Scientist: The target is a bacterial anaerobic ribonucleoside-triphosphate reductase-activating protein: MVRIVEGTSVDGPGLRTSVYFAGCRHRCPGCHNEQTWDFSAGSDMTVEEVMAVVRYNDFPVTFSGGDPMYSADAILPLARALVADGYGIWCYTGFTYEEIEQHGTEAQRELLGLVDVLVDGPYVASLRSIDLRFRGSSNQRLIDVKATLRSSIIRSWE

The starting minibinder is: NELLDGLDEEFFELIDRHGMDSPEFIAFLDRRYAEFRAELAGSGLSEREIKERWAAAMMERAREWKARRAQ

Predicted starting complex, target first:
């Protein structure tokens, strides 16, 4: 179940195609995407249908919505197709990088390896700041996944 | 929209001069979104609605830019 917003500049740098996946169990108070917590939210789209939208605009891609990591198995074919076509991927999740790396499913870890930047951590309303770029609250991190995998140390995206 | 007035000239100038993936164009988008959001802060619109209105406006301009380049 997905919803697509084309031309966003607020879910990562530049103009991006944001793909919002239904489903989240984090239930962060004050979450900006509460309408996506229900796994039945959104529309059924095939990988081919999503790729057609992405290719038409040819922007880098952001995965968001509820929490994409709850649907990693279903998302992997899309993520693989995007990478094969050369699209960069940013991914928002309420999990931490460490939770996914250490305790994630095989699908979650494979998805992690396909993204360029992981915006990790639950939204915490008391840590909100309008000055934060691409994050809702200061506990969240912008993680350069490839740099982190190379160094085995969390590397921030700047 | 008055909030979007004058945006077209700067949008097209910067994207043509520096490119869509340039730091200059990205900084422009960030600045103008911040202004757009600030003007709508008291409007009663949700964060989602503000983001969607911005995305629609940016997509319209990006499509126009692509059309200009194709001709």
């Amino acid at each position: 179940m997905v919803r697509i917003v084309e031309g966003t500049s607020v879910d990562g740098p530049g103009l991006r195609t944001s793909v919002y996946f239904a489903g989240c169990r984090h239930r962060c108070p004050g979450c900006h995407n509460e309408q996506t917590w229900d796994f039945s939210a959104g529309s059924d789209m095939t990988v081919e249908e999503v790729m057609a939208v992405v290719r038409y605009n040819d922007f880098p891609v952001t995965f968001s919505g509820g929490d994409p990591m709850y649907s990693a198995d279903a998302i992997l074919p899309l993520a693989r197709a995007l990478v094969a076509d050369g699209y960069g991927i940013w991914c928002y999740t309420g999990f931490t990088y460490e939770e996914i790396e250490q305790h994630g499913t095989e699908a979650q870890r494979e998805l992690l390896g396909l993204v360029d930047v992981l915006v990790d951590g639950p939204y915490v309303a008391s840590l909100r700041s309008i000055d934060l770029r691409f994050r809702g609250s200061s506990n969240q991190r912008l993680i350069d996944v490839k740099a982190t995998l190379r160094s085995s140390i969390i590397r921030s995206w700047e | 929209n008055e909030l979007l007035d004058g945006l077209d000239e700067e949008f097209f100038e910067l994207i043509d001069r520096h490119g869509m993936d340039s730091p200059e164009f990205i900084a422009f988008l960030d600045r103008r979104y911040a202004e757009f959001r600030a003007e709508l802060a008291g409007s009663g619109l949700s964060e989602r609605e503000i983001k969607e209105r911005w995305a629609a406006a940016m997509m319209e301009r990006a499509r126009e830019w692509k059309a200009r380049r194709a001709q």

All structures and binding outcomes here are computed predictions, not measurements.

What does changing the binder's arginine 37 to glycine, in helix 2, do?

Colleague: Predicted affinity is about the same. The binder has no reliable placement on the target with either residue, so the starting design remains the current lead.

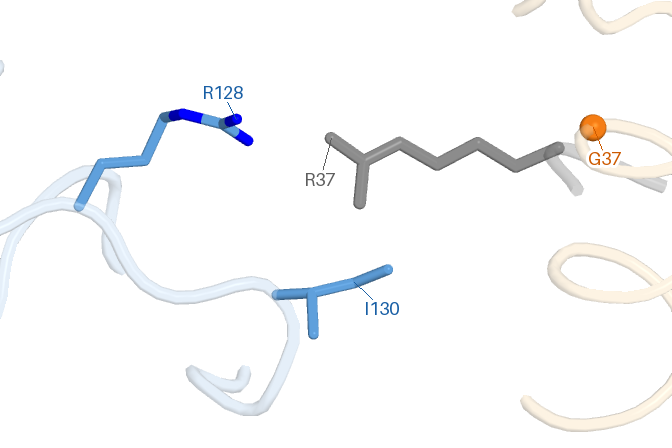
Arginine 37 to glycine, with the old side chain gray, the new residue orange, and target Arg128 and Ile130 blue. Throughout, dashed lines are the polar contacts of just the one model drawn; the text goes by what most predictions agree on, which may be fewer bonds.

Scientist: And aspartate 30 to glutamate, in the same helix?

Colleague: That is superior by the score and becomes the current lead. The binder now docks in a defined way, with Glu30 forming a salt bridge to target Arg133 and resting against Phe134. The extra methylene probably helps the carboxylate reach its partner.

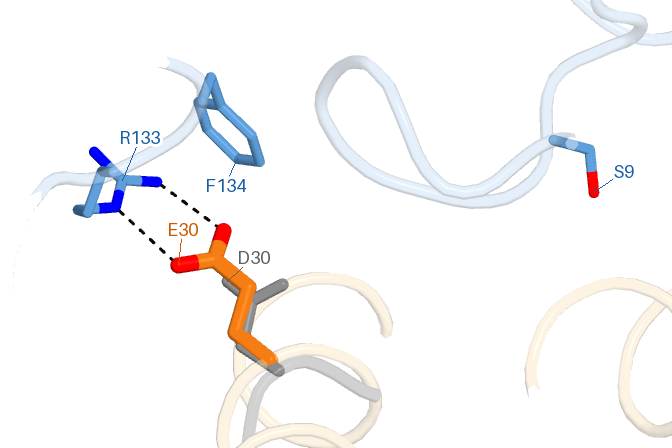
Aspartate 30 to glutamate, with target Ser9, Arg133 and Phe134.

Scientist: What about glutamate 30 to leucine with glutamate 52 to isoleucine, in helix 3?

Colleague: Predicted affinity falls sharply, and the docking becomes uncertain. Leucine cannot keep the salt bridge to target Arg133. Glu52 has no stable contact to lose, so position 30 is the likelier cause.

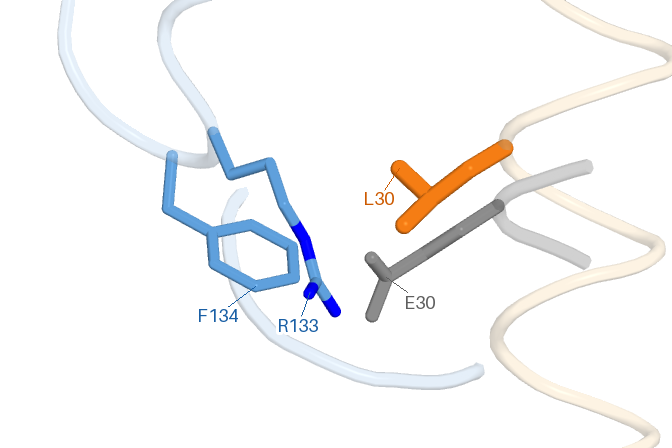
Glutamate 30 to leucine, with target Arg133 and Phe134.

Scientist: Glutamate 30 to methionine, plus lysine 66 to serine in helix 3?

Colleague: This variant is far inferior by the score, with no dependable placement. Methionine lacks Glu30's charge. Lys66 hydrogen-bonds to the backbone of target Tyr56 and Asn57, which serine may be too short to reach.

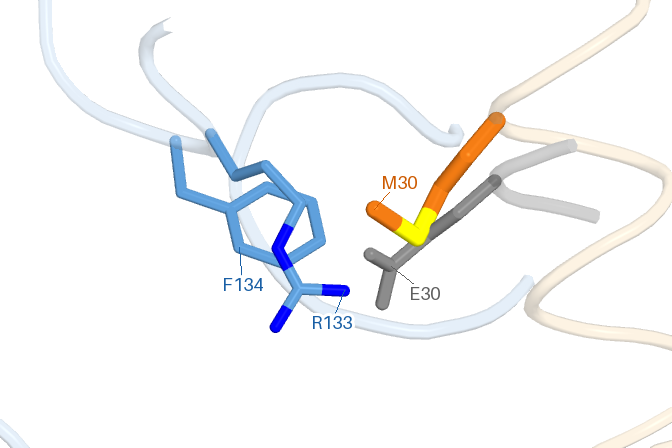
Glutamate 30 to methionine, with target Arg133 and Phe134.

Scientist: How about glutamate 30 to glycine with lysine 66 to methionine?

Colleague: The pair is expected to reduce affinity greatly, and no clear binding mode remains. Glycine removes the salt bridge and may loosen the helix, while methionine approximates lysine's length without its hydrogen-bonding amine.

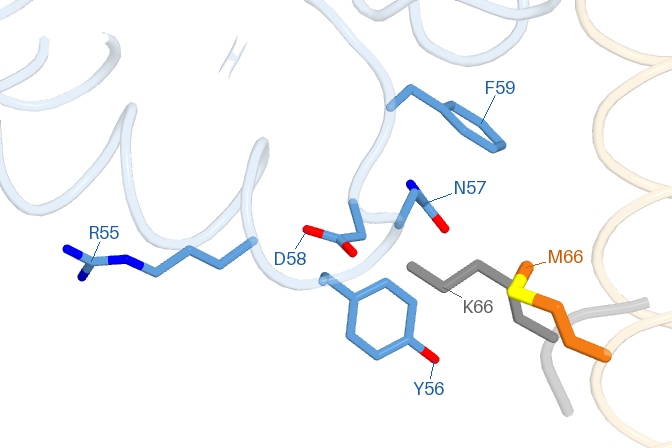
Lysine 66 to methionine, with target Tyr56 and Asn57.

Scientist: Phenylalanine 11 to arginine in helix 1, with alanine 62 to leucine in helix 3?

Colleague: Predicted affinity falls steeply, and the placement is uncertain. In the current lead, Phe11 grazes target Leu15, and Ala62 lightly brushes target Leu15 and Phe59. Both substitutions border that hydrophobic patch, and this variant cannot separate their effects.

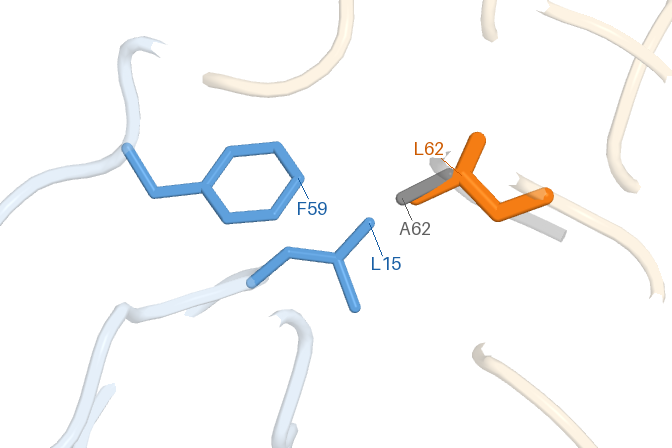
Alanine 62 to leucine, with target Leu15 and Phe59.

Scientist: What does isoleucine 15 to lysine do in the binder's first helix?

Colleague: It is far inferior by the score and leaves the docking unresolved. Ile15 has no persistent target contact, so contacts don't explain this. A charge here may disturb the binder's own packing.

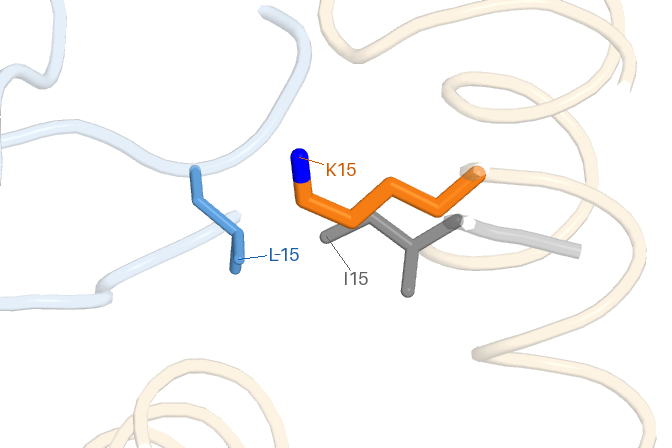
Isoleucine 15 to lysine, with target Leu15.

Scientist: And arginine 48 to histidine, in helix 3?

Colleague: Predicted affinity is essentially unchanged, so Arg48 stays. Arginine skims target His32 and Gln35, whereas histidine skims target Arg3, trading one marginal contact for another.

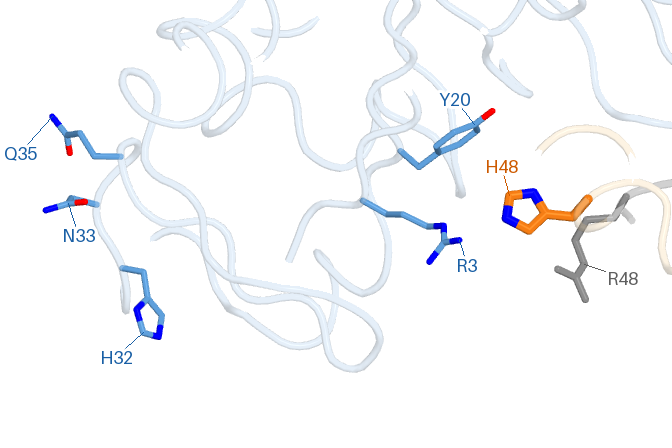
Arginine 48 to histidine, with target Arg3, His32 and Gln35.

Scientist: What about phenylalanine 11 to arginine alone?

Colleague: Predicted affinity falls a long way, so this substitution suffices to undo the docking. Phe11's faint contact with target Leu15 hardly accounts for that. Its ring may instead support the binder's core.

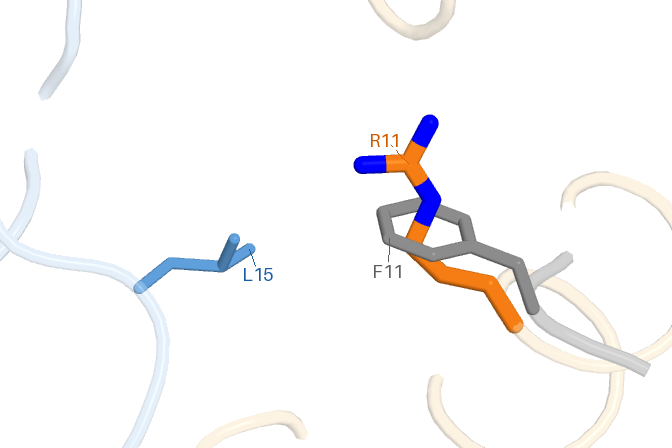
Phenylalanine 11 to arginine, laid onto the earlier design's pose, with target Leu15.

Scientist: Leucine 29 to tyrosine in helix 2, with tryptophan 65 to tyrosine in helix 3?

Colleague: That is inferior by the score, without a reliable placement. Leu29 sits against target Gly14 and Leu15, where a larger ring might not fit. Trp65 has no stable target contact, but replacing it could also contribute.

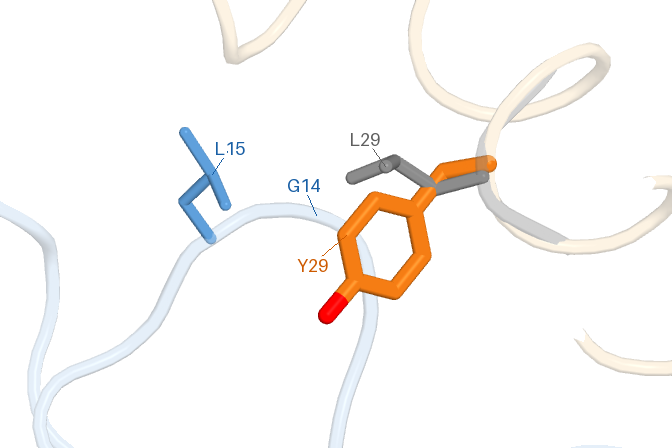
Leucine 29 to tyrosine, laid onto the earlier design's pose, with target Gly14 and Leu15.

Scientist: How does lysine 51 to tyrosine, in helix 3, fare?

Colleague: It is expected to reduce affinity, and the docking becomes doubtful. Lys51 lies against target Val10, and a rigid ring may fit there less easily than a flexible chain.

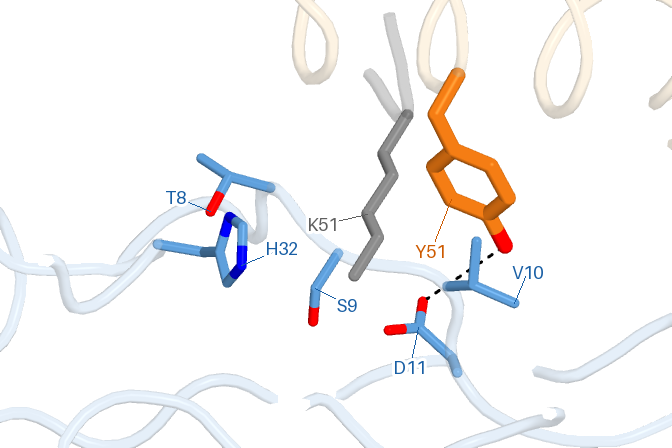
Lysine 51 to tyrosine, with target Val10 and Asp11.

Scientist: Phenylalanine 25 to valine, in helix 2?

Colleague: Predicted affinity falls. Phe25 presses against target Leu15, but valine makes no lasting contact, and binder Leu29 loses its hold on Leu15 too. Valine seems too small to cover this patch.

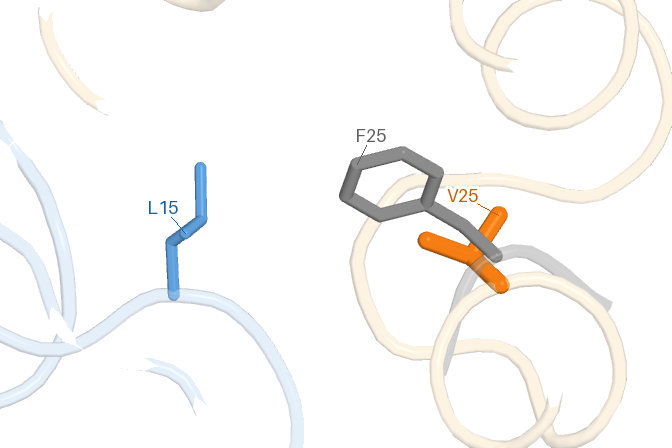
Phenylalanine 25 to valine, with target Leu15.

Scientist: And phenylalanine 25 to methionine?

Colleague: By the score it is far inferior, with no settled binding mode. Since both hydrophobic replacements do worse, the packing around target Leu15 probably depends on the ring's shape and bulk.

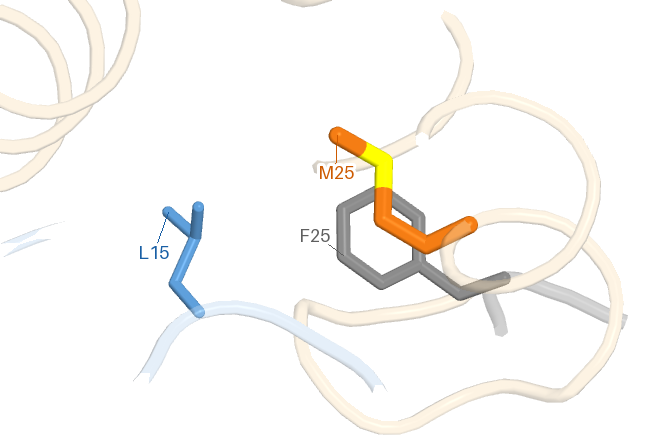
Phenylalanine 25 to methionine, with target Leu15.

Scientist: What about glutamate 30 to arginine with lysine 66 to threonine?

Colleague: Predicted affinity falls heavily, and the placement is unclear. Arginine would put a positive charge beside target Arg133, and threonine probably cannot reach the backbone that Lys66 bonds to. Either could be responsible.

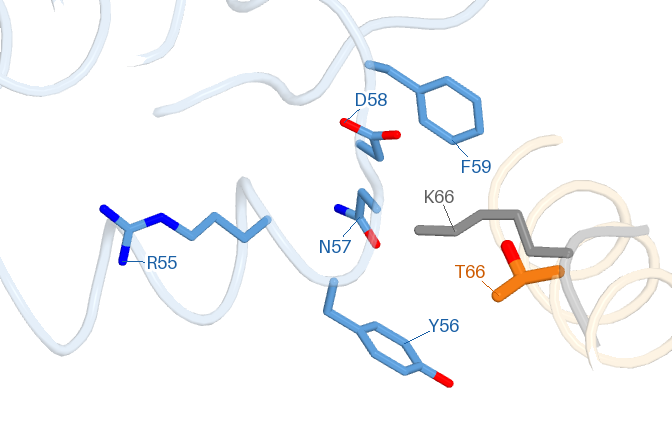
Lysine 66 to threonine, laid onto the earlier design's pose, with target Tyr56 and Asn57.

Scientist: What about alanine 62 to leucine alone?

Colleague: Predicted affinity rises sharply, making this the current lead, with Glu30 retained. Where alanine only brushes target Leu15 and Phe59, leucine nestles against Phe59, plausibly filling a hydrophobic gap. Binder Lys66 also trades its two backbone hydrogen bonds for one to target Asn57. The earlier pairing with arginine at position 11 masks this benefit.

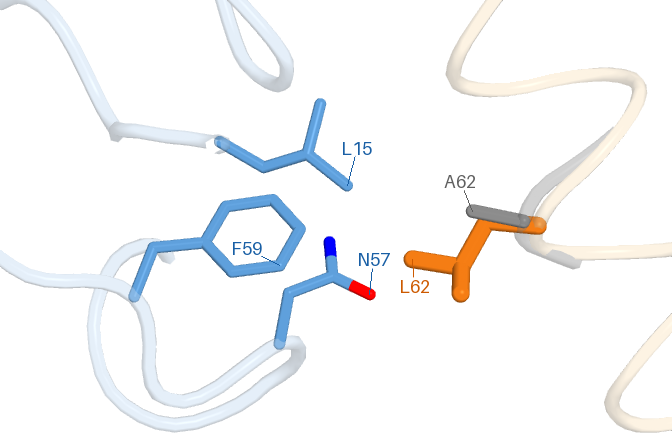
Alanine 62 to leucine, the old binder laid onto the new pose, with target Leu15, Asn57 and Phe59.

Scientist: Lysine 51 to glycine with tryptophan 54 to phenylalanine, both in helix 3?

Colleague: Together they are expected to reduce affinity greatly. In the current lead, Lys51 rests on target Val10 and forms a salt bridge with Asp11, while Trp54 hydrogen-bonds to target Ser9. Glycine offers only a backbone hydrogen bond to Ser9, and phenylalanine, lacking the indole NH, just grazes it.

The binder also shifts. Its Met20 meets target Asn57, and Glu30 leaves target Phe134 for Pro13 and Gly14. Binder Phe25 and Leu29 lose their packing against target Leu15 and Ser9, respectively.

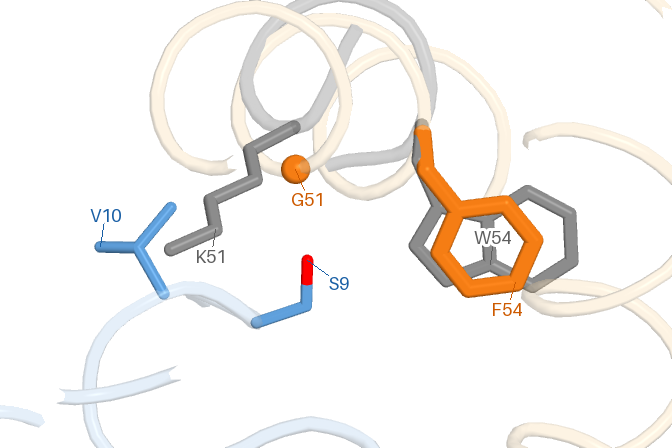
Lysine 51 to glycine and tryptophan 54 to phenylalanine, the old binder laid onto the new pose, with target Ser9 and Val10.

Scientist: In that same helix, glutamate 47 to asparagine with alanine 55 to tyrosine?

Colleague: The variant is far inferior by the score and has no convincing placement. Asparagine cannot keep Glu47's salt bridge to target Arg128. Ala55 sits against target Thr8, where tyrosine may be too bulky, though neither effect is isolated.

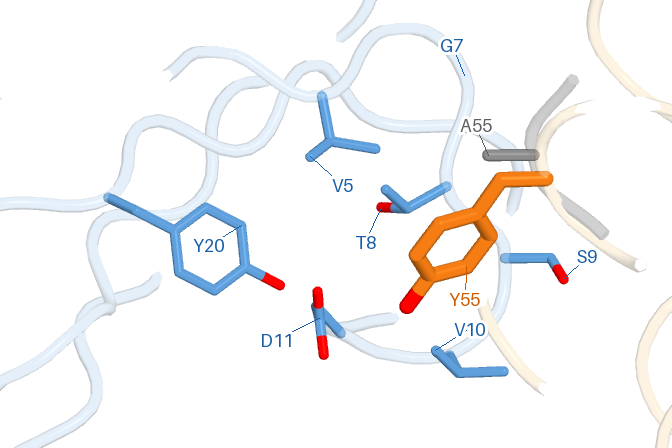
Alanine 55 to tyrosine, with target Gly7, Thr8 and Ser9.

Scientist: And glutamate 39 to arginine in helix 2, with arginine 48 to methionine?

Colleague: This pair is expected to enhance affinity, and both enter the current lead. Arg48 lies against target Trp37 and Asp38 but close to the positive Arg3. Methionine settles against target Tyr20 instead, presumably relieving that repulsion, although binder Lys66 loses its hydrogen bond to target Asn57. Position 39 has no stable target contact either way, so Met48 is the likelier contributor, but the pairing leaves that unproven.

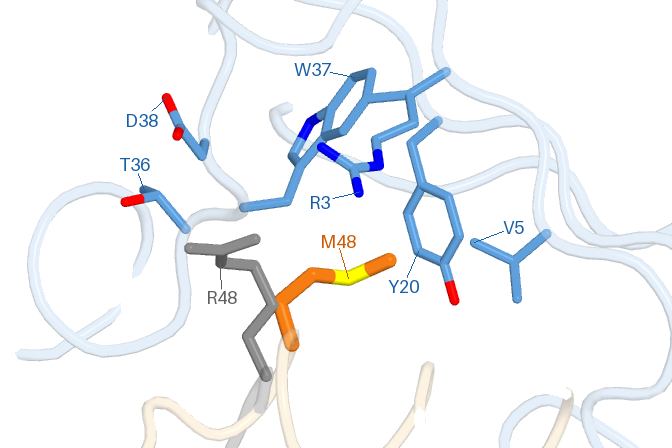
Arginine 48 to methionine, with target Arg3, Tyr20, Trp37 and Asp38.

Scientist: Which design is best overall?

Colleague: The one carrying Glu30, Arg39, Met48 and Leu62, which is far superior to the start by the score and has a confidently predicted interface: NELLDGLDEEFFELIDRHGMDSPEFIAFLERRYAEFRARLAGSGLSEMEIKERWAAAMMERLREWKARRAQ

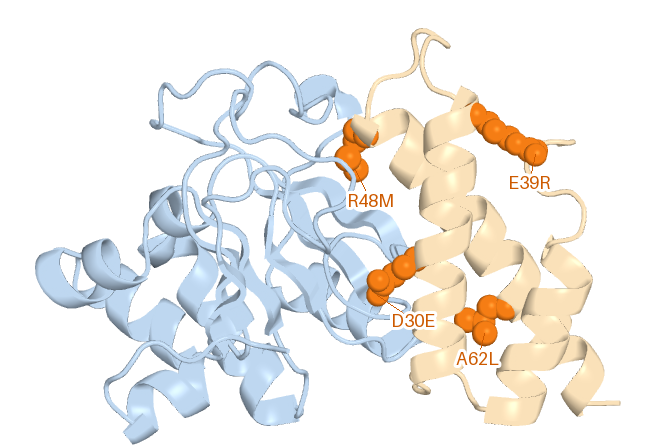
The final complex, with the target pale blue, the binder pale orange and side chains that differ from the start as orange spheres.

Scientist: So what does this target want from a binder?

Colleague: The predictions favor hydrophobic cover for target Leu15 and Phe59: an aromatic ring at binder position 25 and leucines at 29 and 62, supported by Met20, Met58 and Met59. An uncharged, flexible side chain at 48 appears to suit target Tyr20.

Around that packing, they favor matched polar partners. Binder Glu30, Lys51 and Glu52 pair with target Arg133, Asp11 and Arg3, respectively, and binder Trp54 hydrogen-bonds to target Ser9. Length seems to matter as well as charge, since glutamate outperforms aspartate at 30.

They argue against positive charges at binder positions 11 and 15, aliphatic replacements for Phe25, and tyrosine at 51. Less certainly, because the evidence comes from paired substitutions, they also disfavor removing the acid at 30 or putting bulky rings at 29 and 55.